# Improving a nanobody against a MobA-like transferase domain, one round at a time

## The target and its site

The target is a MobA-like NTP transferase domain-containing protein from Actinomycetota, and the sequence used here may be one domain of it. Proteins of this family generally transfer a nucleotide onto another molecule.

Target sequence: MKSRITAAIFAGGESSRFGSAKANALIDGEEFIVRIARNLNLMGVEEILVVGGPQGDAKKIGARFVEDEIAKSGPFGALLSALHVCGSDILLTMPCDVPFIDAHSCLEIANINSAFDVRVATSEPPSTPQWLCSAWRMSCISHLENSFSKGERAIHRAVVGLNVEFVELSTELLRNVNTIEEMDN

The site mixes several surfaces. Strands supply Arg119, Thr122, Val164, Glu165, Phe166 and Glu168; helices supply His156, Arg157 and Val159; loops supply Asn113, Ala115, Phe116, Ser127, Pro129, Trp131, Val160 and Asn163, among others. It therefore offers greasy and aromatic patches, polar groups and charges of both signs.

The binder is a nanobody, which meets the target through three loops, CDR1, CDR2 and CDR3.

Starting binder sequence: QVQLQESGGGLVQAGGSLRLSCAVSGSVFYIIQMGWYRQAPGKQREFVASISSGGGTSYRDSVKGRFTISRDNAKNTVYLQMNSLKPEDTAVYYCNARDIDLDSPYYAYLYWGQGTQVTVSS

Backbone model:
Amino acid sequence: MKSRITAAIFAGGESSRFGSAKANALIDGEEFIVRIARNLNLMGVEEILVVGGPQGDAKKIGARFVEDEIAKSGPFGALLSALHVCGSDILLTMPCDVPFIDAHSCLEIANINSAFDVRVATSEPPSTPQWLCSAWRMSCISHLENSFSKGERAIHRAVVGLNVEFVELSTELLRNVNTIEEMDN
Amino acid sequence: QVQLQESGGGLVQAGGSLRLSCAVSGSVFYIIQMGWYRQAPGKQREFVASISSGGGTSYRDSVKGRFTISRDNAKNTVYLQMNSLKPEDTAVYYCNARDIDLDSPYYAYLYWGQGTQVTVSS
């Protein structure tokens, strides 16, 4: 029996230092969000959510738009918004600035061991956890909501007390692309 | 200067038991996960068991039911109780620990021990 997976792409939140939306930046003529969605579809997710950002981004990829209803609460608020509407057993989250992620890696992240609540992608040493490139079991909602209601706003602190595991992926698959200059060079 | 020190390895006959321990010394932030890996000669290092600071555990299929991982969060020490040992369990066993900085989402480090030899004779 396969666990059902909903994916969420976080397209909103922080302003770009150069005024460009990361989700719409291009690699080889293809927008980041389109590349990420293609690999999520190849891995076989039940549904793709786009959390925050322009509604047009969701329509481009045939995804469901989700308002970031806990505005100005950063990535943790966006995570909770996605968890609240997730129709699957597992939520796979992706930031929009990892355009090189592939379908196999997405499957590796989503393959949470049954004893764990969260599976976090991390790069090769020196290890850098990608807290938004992660899989979340629906059983963690109550813990995360409780942490948020107590004023916590940082995901890496909110997971304390949950059963967290890590999956190591190559630095190149997890490469964050943050500027147009990184793309042209 | 973070160091991991394994102990408890040795020679044991098939069907026997060993208990490994591994203590983390030095200044750490927050050890969110500890684990055991093993490497037989000529093979790649392979996962054996892990334990989260929240108490959740994972095991390689071939050791499930025979090995038990546990940790003492106050001492930052992980243990591996190995029962019903088989010759194919012969390897150098390494512990590791993942340390995350609760004040920064960007800083983490994965520390490894030097290893302890486990030899299971038939």
């Amino acid at each position: 029996m396969k666990s059902r997976i909903t994916a969420a792409i976080f397209a909103g939140g922080e302003s770009s230092r150069f005024g460009s939306a990361k989700a719409n930046a291009l690699i080889d003529g293809e927008e980041f969000i389109v590349r990420i969605a293609r690999n999520l579809n190849l891995m076989g997710v039940e549904e793709i959510l786009v959390v925050g950002g322009p509604q047009g981004d969701a329509k481009k990829i045939g995804a469901r738009f989700v308002e970031d209803e806990i505005a100005k609460s950063g990535p943790f608020g966006a995570l909770l918004s996605a968890l609240h509407v997730c129709g699957s057993d597992i939520l796979l989250t992706m930031p929009c600035d990892v355009p090189f992620i592939d379908a196999h890696s997405c499957l590796e992240i989503a393959n949470i061991n049954s004893a764990f609540d969260v599976r976090v992608a991390t790069s090769e040493p020196p290890s850098t956890p990608q807290w938004l490139c992660s899989a979340w079991r629906m059983s963690c909602i109550s813990h995360l909501e409780n942490s948020f209601s107590k004023g916590e706003r940082a995901i890496h602190r909110a997971v304390v007390g949950l059963n967290v595991e890590f999956v190591e992926l190559s630095t190149e698959l997890l490469r964050n692309v943050n500027t147009i200059e990184e793309m042209d060079n | 200067q973070v160091q991991l020190q394994e102990s408890g390895g040795g020679l044991v006959q098939a069907g026997g038991s060993l208990r490994l321990s591994c203590a983390v010394s030095g200044s750490v932030f927050y050890i969110i996960q500890m684990g055991w890996y093993r490497q037989a000669p000529g093979k790649q290092r392979e996962f054996v068991a892990s334990i989260s600071s929240g108490g959740g555990t994972s095991y390689r299929d071939s050791v499930k039911g025979r090995f038990t991982i546990s940790r003492d969060n106050a001492k930052n020490t992980v243990y591996l109780q190995m029962n019903s040992l088989k010759p194919e369990d012969t390897a150098v066993y390494y512990c590791n620990a993942r340390d995350i900085d609760l004040d920064s989402p960007y800083y983490a480090y994965l520390y490894w021990g030097q290893g302890t030899q486990v030899t299971v004779s038939s």

Numbering is sequential along each chain, not an antibody scheme. Each round makes one or two substitutions in the working design, the best version so far. Structures and outcomes alike are computed by a prediction model, and no experiment has confirmed them.

## 1. p.Ile32Leu and p.Gly56Glu

Ile32, in CDR1, rests against the target's Val164 and Phe166. Gly56, in CDR2, has no side chain, but its backbone hydrogen-bonds to the target's Asn163. The pair of substitutions is predicted to be strongly deleterious, so the working design is unchanged. The model no longer places the binder with confidence, which leaves no new contacts to read. Glutamate is much larger than glycine and carries a charge, which may not suit this spot, but the round cannot separate it from the change at 32.

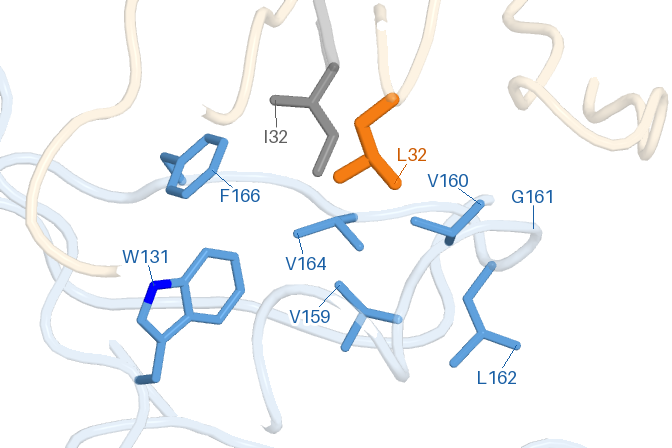
Close-up of p.Ile32Leu near the target's Val160, Val164 and Phe166, with the old side chain in gray, the new one in orange and target residues in blue. Throughout, dashed lines are the polar contacts of just the one model drawn; only those that persist from model to model count as bonds in the text.

## 2. p.Ile100Ser and p.Pro105Glu

Both positions lie in CDR3. Ile100 presses on the target's Trp131, while Pro105 lies against His156 and hydrogen-bonds to Trp131 through its backbone. Predicted affinity decreases sharply with the two substitutions, and neither is kept. Again the model offers no reliable placement. One plausible contributor is that serine, small and polar, cannot replace the greasy surface isoleucine offers to Trp131; the share due to Glu105 is unknown.

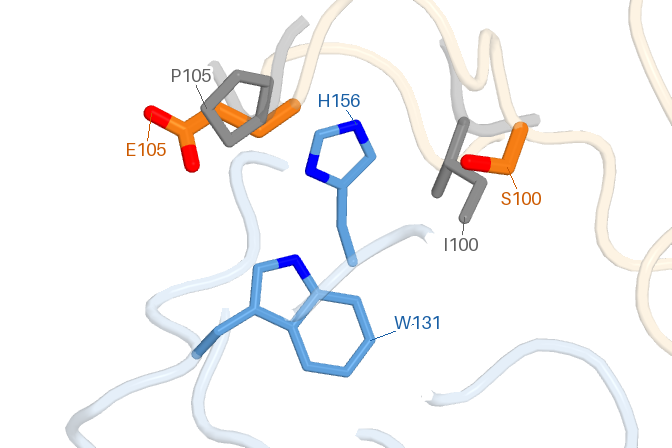
Close-up of p.Ile100Ser and p.Pro105Glu beside the target's Trp131 and His156.

## 3. p.Gly56Ala

This round returns to position 56 with a single substitution. As before, Gly56 offers the target only its backbone hydrogen bond to Asn163. The change to alanine is predicted to be beneficial, and Ala56 is carried forward. The backbone bond stays, and the new methyl group now meets Ala115, Phe116 and Asn163 on the target. Nearby, the binder's Ser52 also gains a hydrogen bond to Asn163. Probably the methyl is small enough to fit while adding some greasy contact.

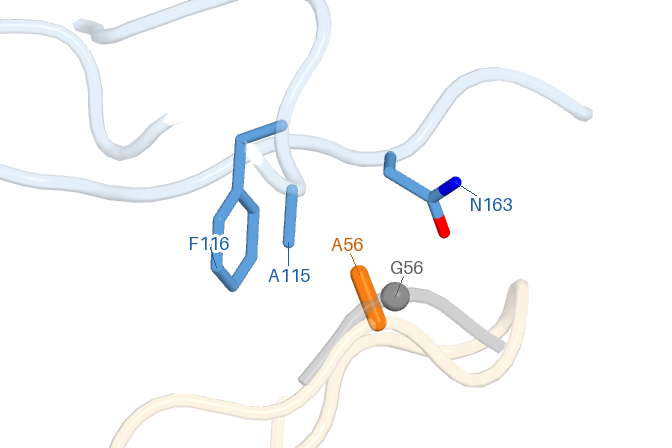
Close-up of p.Gly56Ala against the target's Ala115, Phe116 and Asn163.

## 4. p.Ile32Leu and p.Thr57Ile

Ile32 still sits on the target's Val164 and Phe166. Its partner here, Thr57 in CDR2, only grazes Asn113, Ala115 and Phe116. Together the substitutions are expected to reduce affinity greatly, and the working design stays as it was. The whole binder shifts on the target. Leu32 now touches Val160 and Val164 but not Phe166, Ile57 makes slight contact with Asn163, Ser52 loses its contacts with Asn163, and Ala56 loses Ala115. The lost contacts fit the decline, though they do not show which substitution causes the shift.

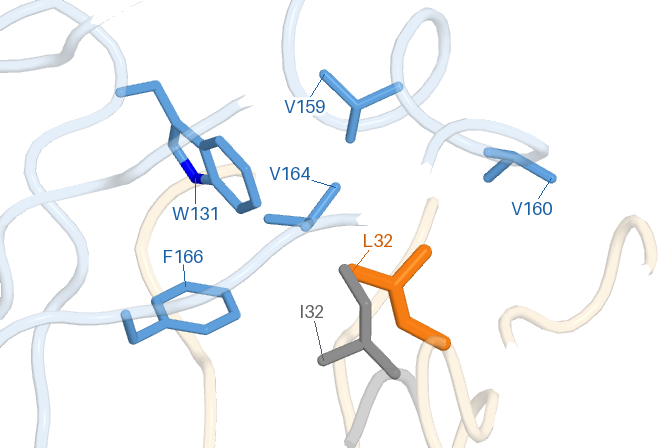
Close-up of p.Ile32Leu near the target's Val160, Val164 and Phe166.

## 5. p.Gln33Leu and p.Ser58Lys

Gln33, in CDR1, makes only light contact with the target's Val164, Glu165 and Phe166. Ser58, in CDR2, lies against Phe116. Predicted affinity increases when both are replaced, so Leu33 and Lys58 join the working design. Leu33 now rests on Phe116. Lys58 reaches Asn113 and forms a salt bridge with Glu165, although it also sits close to Arg119, which has the same charge. A greasy contact and a pairing of opposite charges could both help, but the round does not divide the credit.

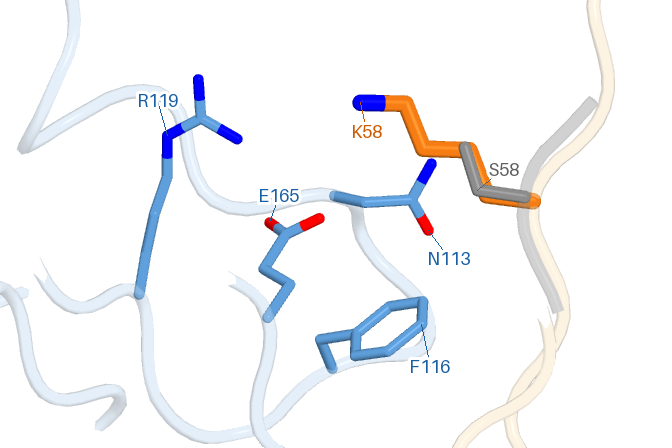
Close-up of p.Ser58Lys among the target's Asn113, Phe116, Arg119 and Glu165.

## 6. p.Tyr106Asn

Tyr106, in CDR3, brushes the target's Thr128 and Pro129 without settling firmly on either. Replacing it with asparagine is predicted to be neutral, and the working design keeps its tyrosine. Asn106 makes similarly light contact with Ser127, Thr128 and Pro129. Since neither side chain engages the target closely, the position probably contributes little directly.

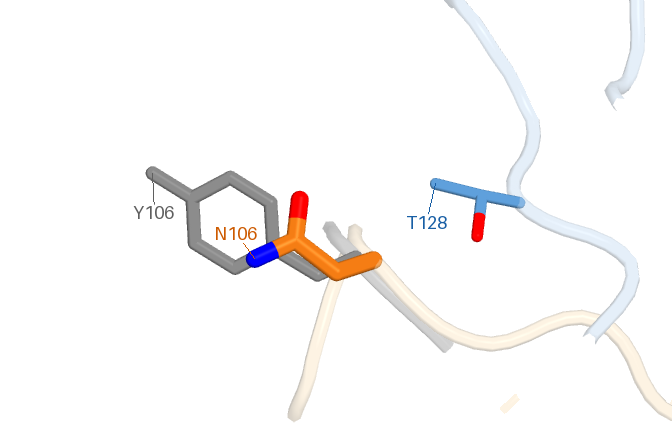
Close-up of p.Tyr106Asn beside the target's Thr128.

## 7. p.Ile32Leu and p.Gly54Lys

Ile32 keeps its place against the target's Val164 and Phe166. Gly54, in CDR2, comes only lightly near Asn163. With both substitutions in place, affinity is expected to fall by a large margin, and the working design does not change. The model gives no trustworthy arrangement for this variant, so contacts cannot explain the result. The long, charged lysine may be hard to accommodate where glycine sat, but Leu32 is present too.

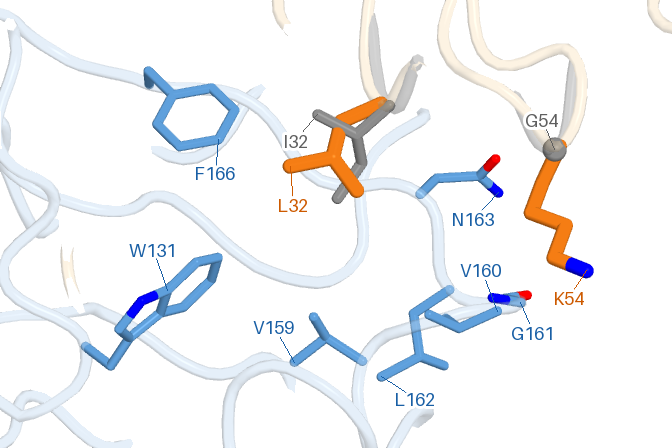
Close-up of p.Ile32Leu and p.Gly54Lys, with the variant laid onto the earlier design's pose, near the target's Val160, Asn163 and Phe166.

## 8. p.Arg98Val and p.Asp103Gln

Both residues belong to CDR3. In the working design Arg98 lies along the target's Phe166, and Asp103 has a slight contact with His156. The double change is predicted to be highly deleterious and is not kept. Yet the listed contacts hardly move: Val98 still meets Phe166, and Gln103 still grazes His156. They do not explain the drop. Valine does remove a positive charge from a region where the target has Glu165 and Glu168, which may matter.

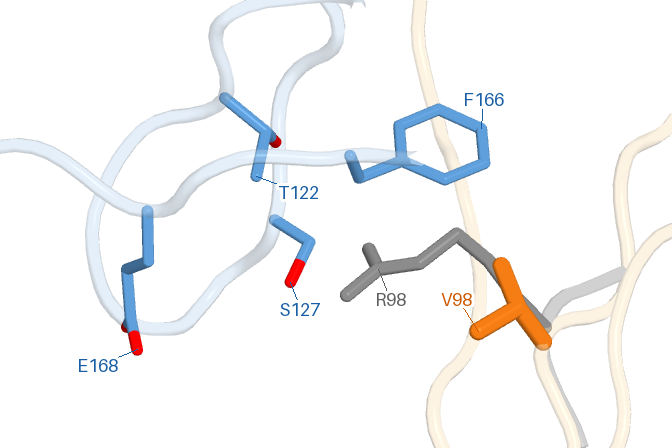
Close-up of p.Arg98Val near the target's Thr122, Ser127, Phe166 and Glu168.

## 9. p.Leu33His and p.Arg98Ser

Leu33 rests on the target's Phe116, and Arg98 on Phe166. The combined substitutions are expected to reduce affinity severely, leaving the working design in place. No dependable binding arrangement emerges, so the new side chains' contacts are unknown. Histidine is more polar than leucine, and serine is shorter than arginine and uncharged. Either loss could contribute; the round cannot rank them.

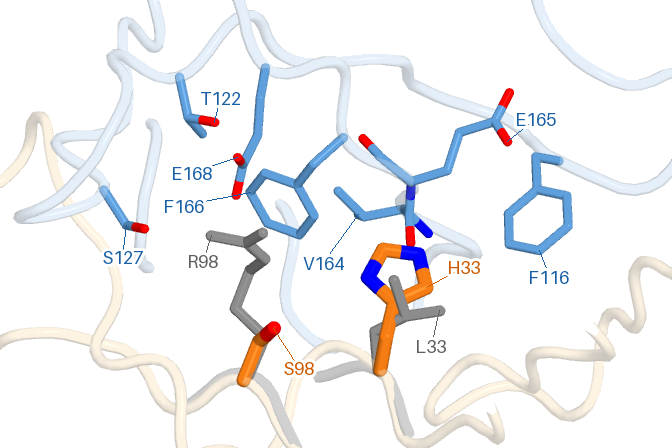
Close-up of p.Leu33His and p.Arg98Ser, with the variant laid onto the earlier design's pose, near the target's Phe116, Phe166 and Glu168.

## 10. p.Thr57Ile and p.Ser104Leu

Thr57 skims the target's Asn113, Ala115 and Phe116, while Ser104, in CDR3, has a similarly faint contact with His156. Predicted affinity decreases with this pair, and the working design remains. Ile57 still skims Ala115 and Phe116, Leu104 comes no closer to His156 than serine did, and Ser52 loses its contact with Phe116. One possible reason is that Leu104 adds greasy surface without gaining a firm contact, though Ile57 cannot be excluded.

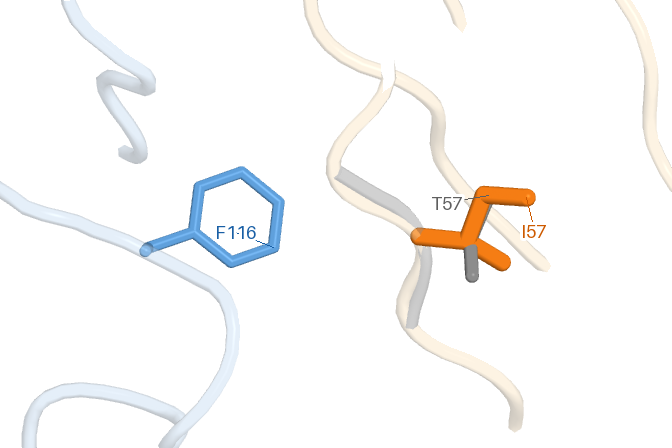
Close-up of p.Thr57Ile beside the target's Phe116.

## 11. p.Ala56Gly and p.Leu110Asp

Ala56 touches the target's Ala115, Phe116 and Asn163. Leu110, in CDR3, has no steady contact with the target. This pair is predicted to be strongly deleterious, and Ala56 and Leu110 both stay. The binder shifts: Gly56 barely reaches Asn163, and Asp110 comes lightly near Phe166. Leu33 moves onto Asn163, and the framework residue Phe47 onto Ala115 and Phe116. Meanwhile Ile32 loses Phe166, and Ser52 loses Phe116 and its hydrogen bond to Asn163. Removing the methyl at 56 may loosen the fit, but Asp110 adds a charge as well.

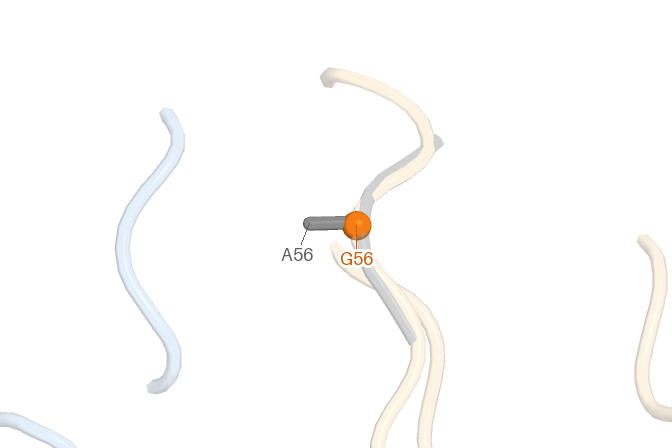
Close-up of p.Ala56Gly, with the old binder laid onto the new pose and no target residue close enough to be drawn.

## 12. p.Ala56Ser

Here position 56 changes alone. Ala56 starts from the same contacts with the target's Ala115, Phe116 and Asn163. Serine is expected to reduce affinity, so alanine is retained. Ser56 keeps all three neighbors and even adds hydrogen bonds, one to the backbone of Ala115 and one to Asn163. The contacts alone would suggest a gain, so they do not account for the result. Perhaps the polar hydroxyl loses more by leaving water than those bonds return.

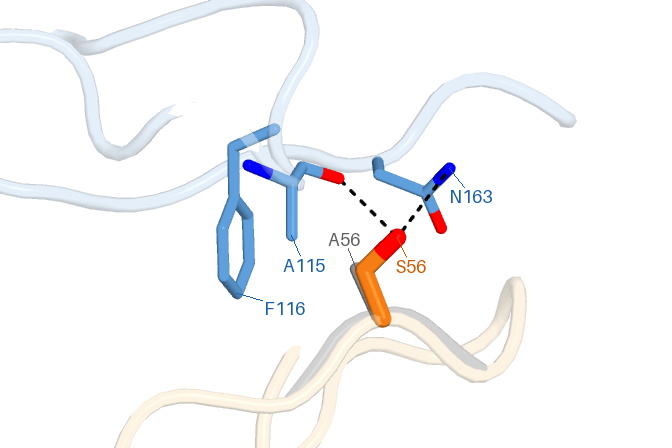
Close-up of p.Ala56Ser against the target's Ala115, Phe116 and Asn163.

## 13. p.Ile32Leu and p.Asp101Lys

Ile32 contacts the target's Val164 and Phe166, and Asp101, in CDR3, lightly meets His156. The two substitutions together are predicted to be deleterious, and the working design is unaltered. Leu32 holds the same two neighbors, and Lys101 is no more engaged than aspartate was. Elsewhere in CDR3, Ala108 gains a backbone-to-backbone hydrogen bond with Ser127, but Ile100 loses Trp131. Losing that greasy contact may outweigh the added bond.

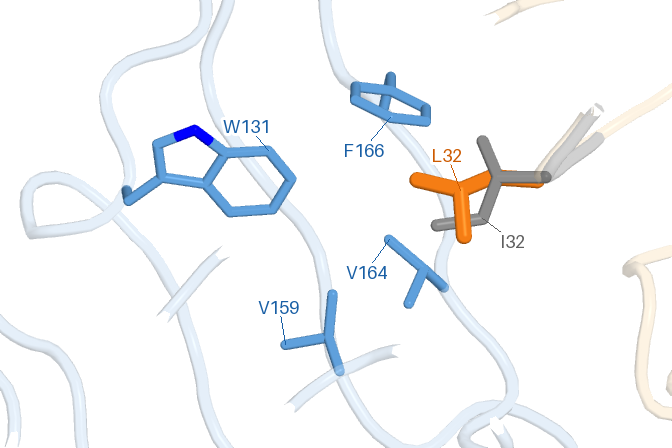
Close-up of p.Ile32Leu near the target's Trp131, Val164 and Phe166.

## 14. p.Tyr30Phe and p.Leu33Gln

Both positions are in CDR1. Tyr30 lies against the target's Val160, and Leu33 against Phe116. Predicted affinity decreases, and neither substitution enters the working design. Phe30 keeps Val160, whereas Gln33 has only light contact with Val164, Glu165 and Phe166. Gly55 and Ala56 gain backbone hydrogen bonds to Asn163, but Ser52 loses Phe116 and Lys58 loses Asn113. Polar glutamine probably suits Phe116 less well than leucine, although Phe30 may also play a part.

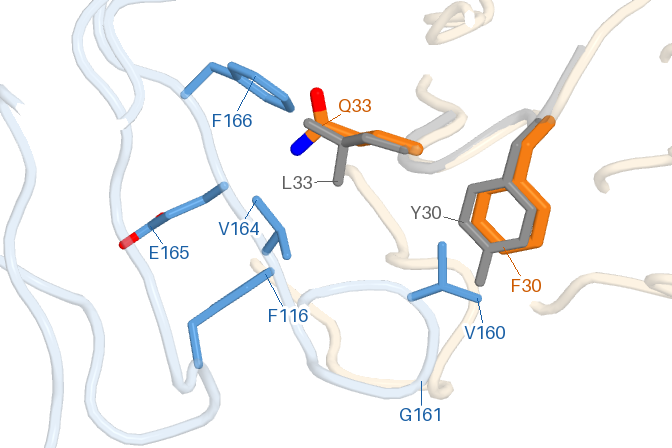
Close-up of p.Tyr30Phe and p.Leu33Gln near the target's Phe116, Val160, Val164 and Phe166.

## 15. p.Leu33Arg and p.Leu110Ile

Leu33 again begins on the target's Phe116, and Leu110 begins with no lasting target contact. The outcome is a large predicted loss of affinity, so both leucines remain. The model cannot settle on a placement, and the contacts of Arg33 and Ile110 are therefore unknown. Arginine is longer than leucine and charged, a poor replacement for a greasy contact, which may be part of the reason.

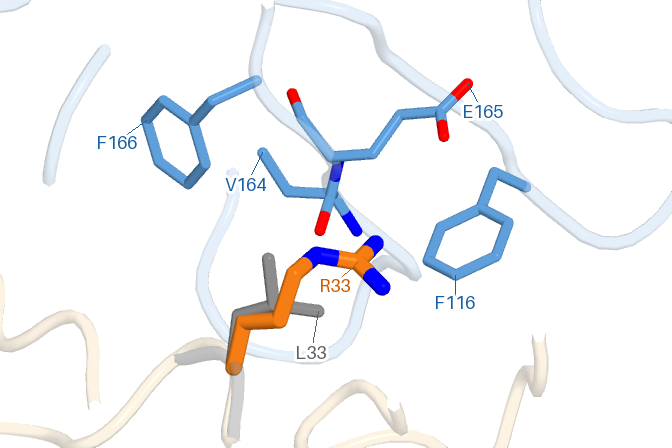
Close-up of p.Leu33Arg, with the variant laid onto the earlier design's pose, near the target's Phe116, Val164, Glu165 and Phe166.

## 16. p.Lys58Gln and p.Pro105Ile

Lys58 touches the target's Asn113 and pairs with Glu165, with Arg119 close by. Pro105 lies on His156 and hydrogen-bonds to Trp131 through its backbone. Affinity is expected to drop heavily with both changes, and the working design stands. Gln58 keeps Asn113 but not the salt bridge. Ile105 retains the backbone bond and His156, and adds side-chain contact with Trp131. Losing the charge pairing is a reasonable partial explanation, but the effect of Ile105 remains unresolved.

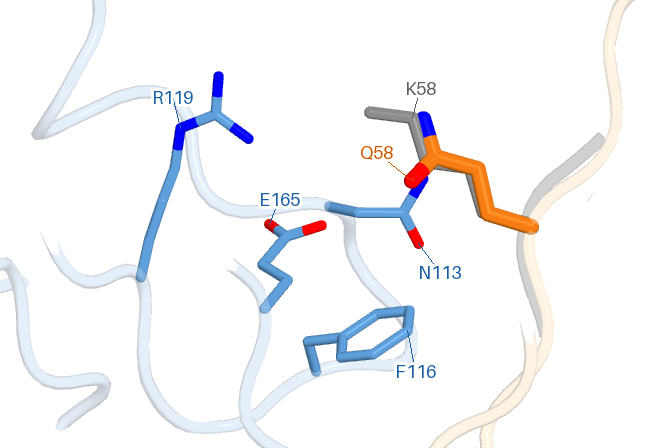
Close-up of p.Lys58Gln among the target's Asn113, Phe116, Arg119 and Glu165.

## 17. p.Thr57Ile and p.Ile100Leu

Thr57 has its usual faint contact with the target's Asn113, Ala115 and Phe116. Ile100 now lies against both Trp131 and Phe166. Together the substitutions are predicted to be beneficial, and Ile57 and Leu100 are carried forward. Ile57 touches the same residues just as lightly. Leu100 keeps Trp131 and exchanges Phe166 for His156, while Ala108 takes up contact with Phe166. Leucine's greasy side chain appears to suit these ring-bearing neighbors, but the gain belongs to the pair.

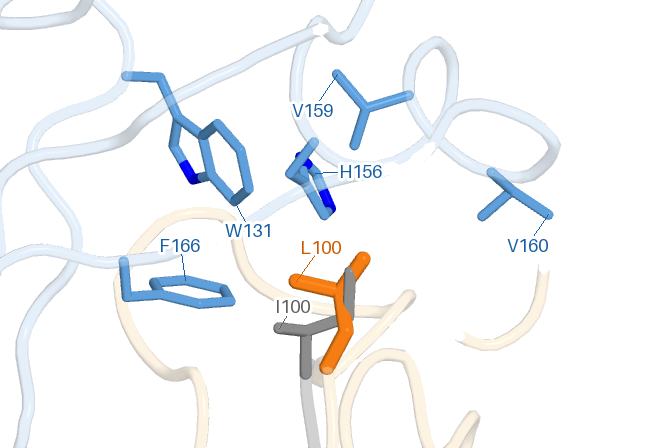
Close-up of p.Ile100Leu near the target's Trp131, His156 and Phe166.

## The resulting design

The last working design is the best overall, with a predicted affinity far above that of the starting binder. It carries Leu33, Ala56, Ile57, Lys58 and Leu100.

Final binder sequence: QVQLQESGGGLVQAGGSLRLSCAVSGSVFYIILMGWYRQAPGKQREFVASISSGGAIKYRDSVKGRFTISRDNAKNTVYLQMNSLKPEDTAVYYCNARDLDLDSPYYAYLYWGQGTQVTVSS

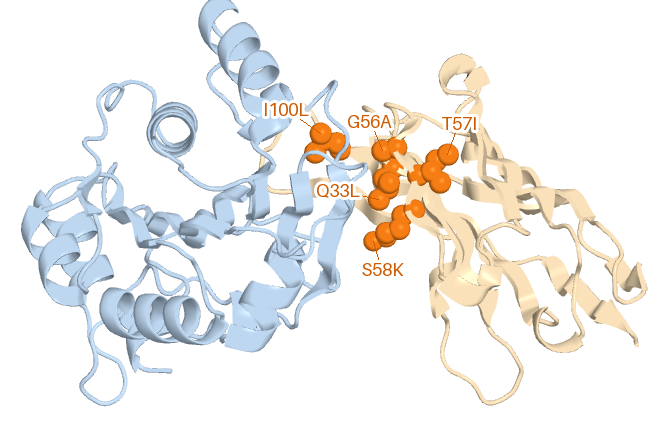
The whole final complex, with the target in pale blue, the binder in pale orange and the side chains that differ from the start shown as orange spheres.

## What this target wants from a binder

The clearest lesson comes from position 56, beside the target's Ala115, Phe116 and Asn163. The predictions favor a very small, nonpolar side chain: alanine improves on glycine and serine falls behind alanine, each tested alone. Glutamate also does badly there, though alongside another change.

At 33, facing Phe116, they favor leucine. Glutamine, histidine and arginine all accompany losses, but always with a partner. At 58, lysine can pair with Glu165, and its replacement by glutamine coincides with a large loss, again in a pair.

In CDR3, position 100 calls for a greasy side chain against Trp131: leucine appears in a favorable pair, serine in a very poor one. Arg98 is best left alone, since valine and serine both accompany large losses; in the final model it hydrogen-bonds to Ser127 and forms a salt bridge with Glu168. Pro105 also merits keeping, as neither glutamate nor isoleucine fares well in combination.

Ile32 is a sensible residue to keep against Val164 and Phe166, because every pair containing leucine there is predicted to lose affinity, even when the contacts survive. No round tests that change alone. Ile57 is harder to judge, appearing in both poor and favorable pairs, while position 106 seems tolerant.

Overall, the predictions favor greasy side chains facing Phe116 and Trp131, a tiny one near Asn163, and positive charge near Glu165 and Glu168. They advise against bulk or charge at 56, and against polar replacements at 33 and 100. Contact counts alone are an unsafe guide, as serine at 56 shows.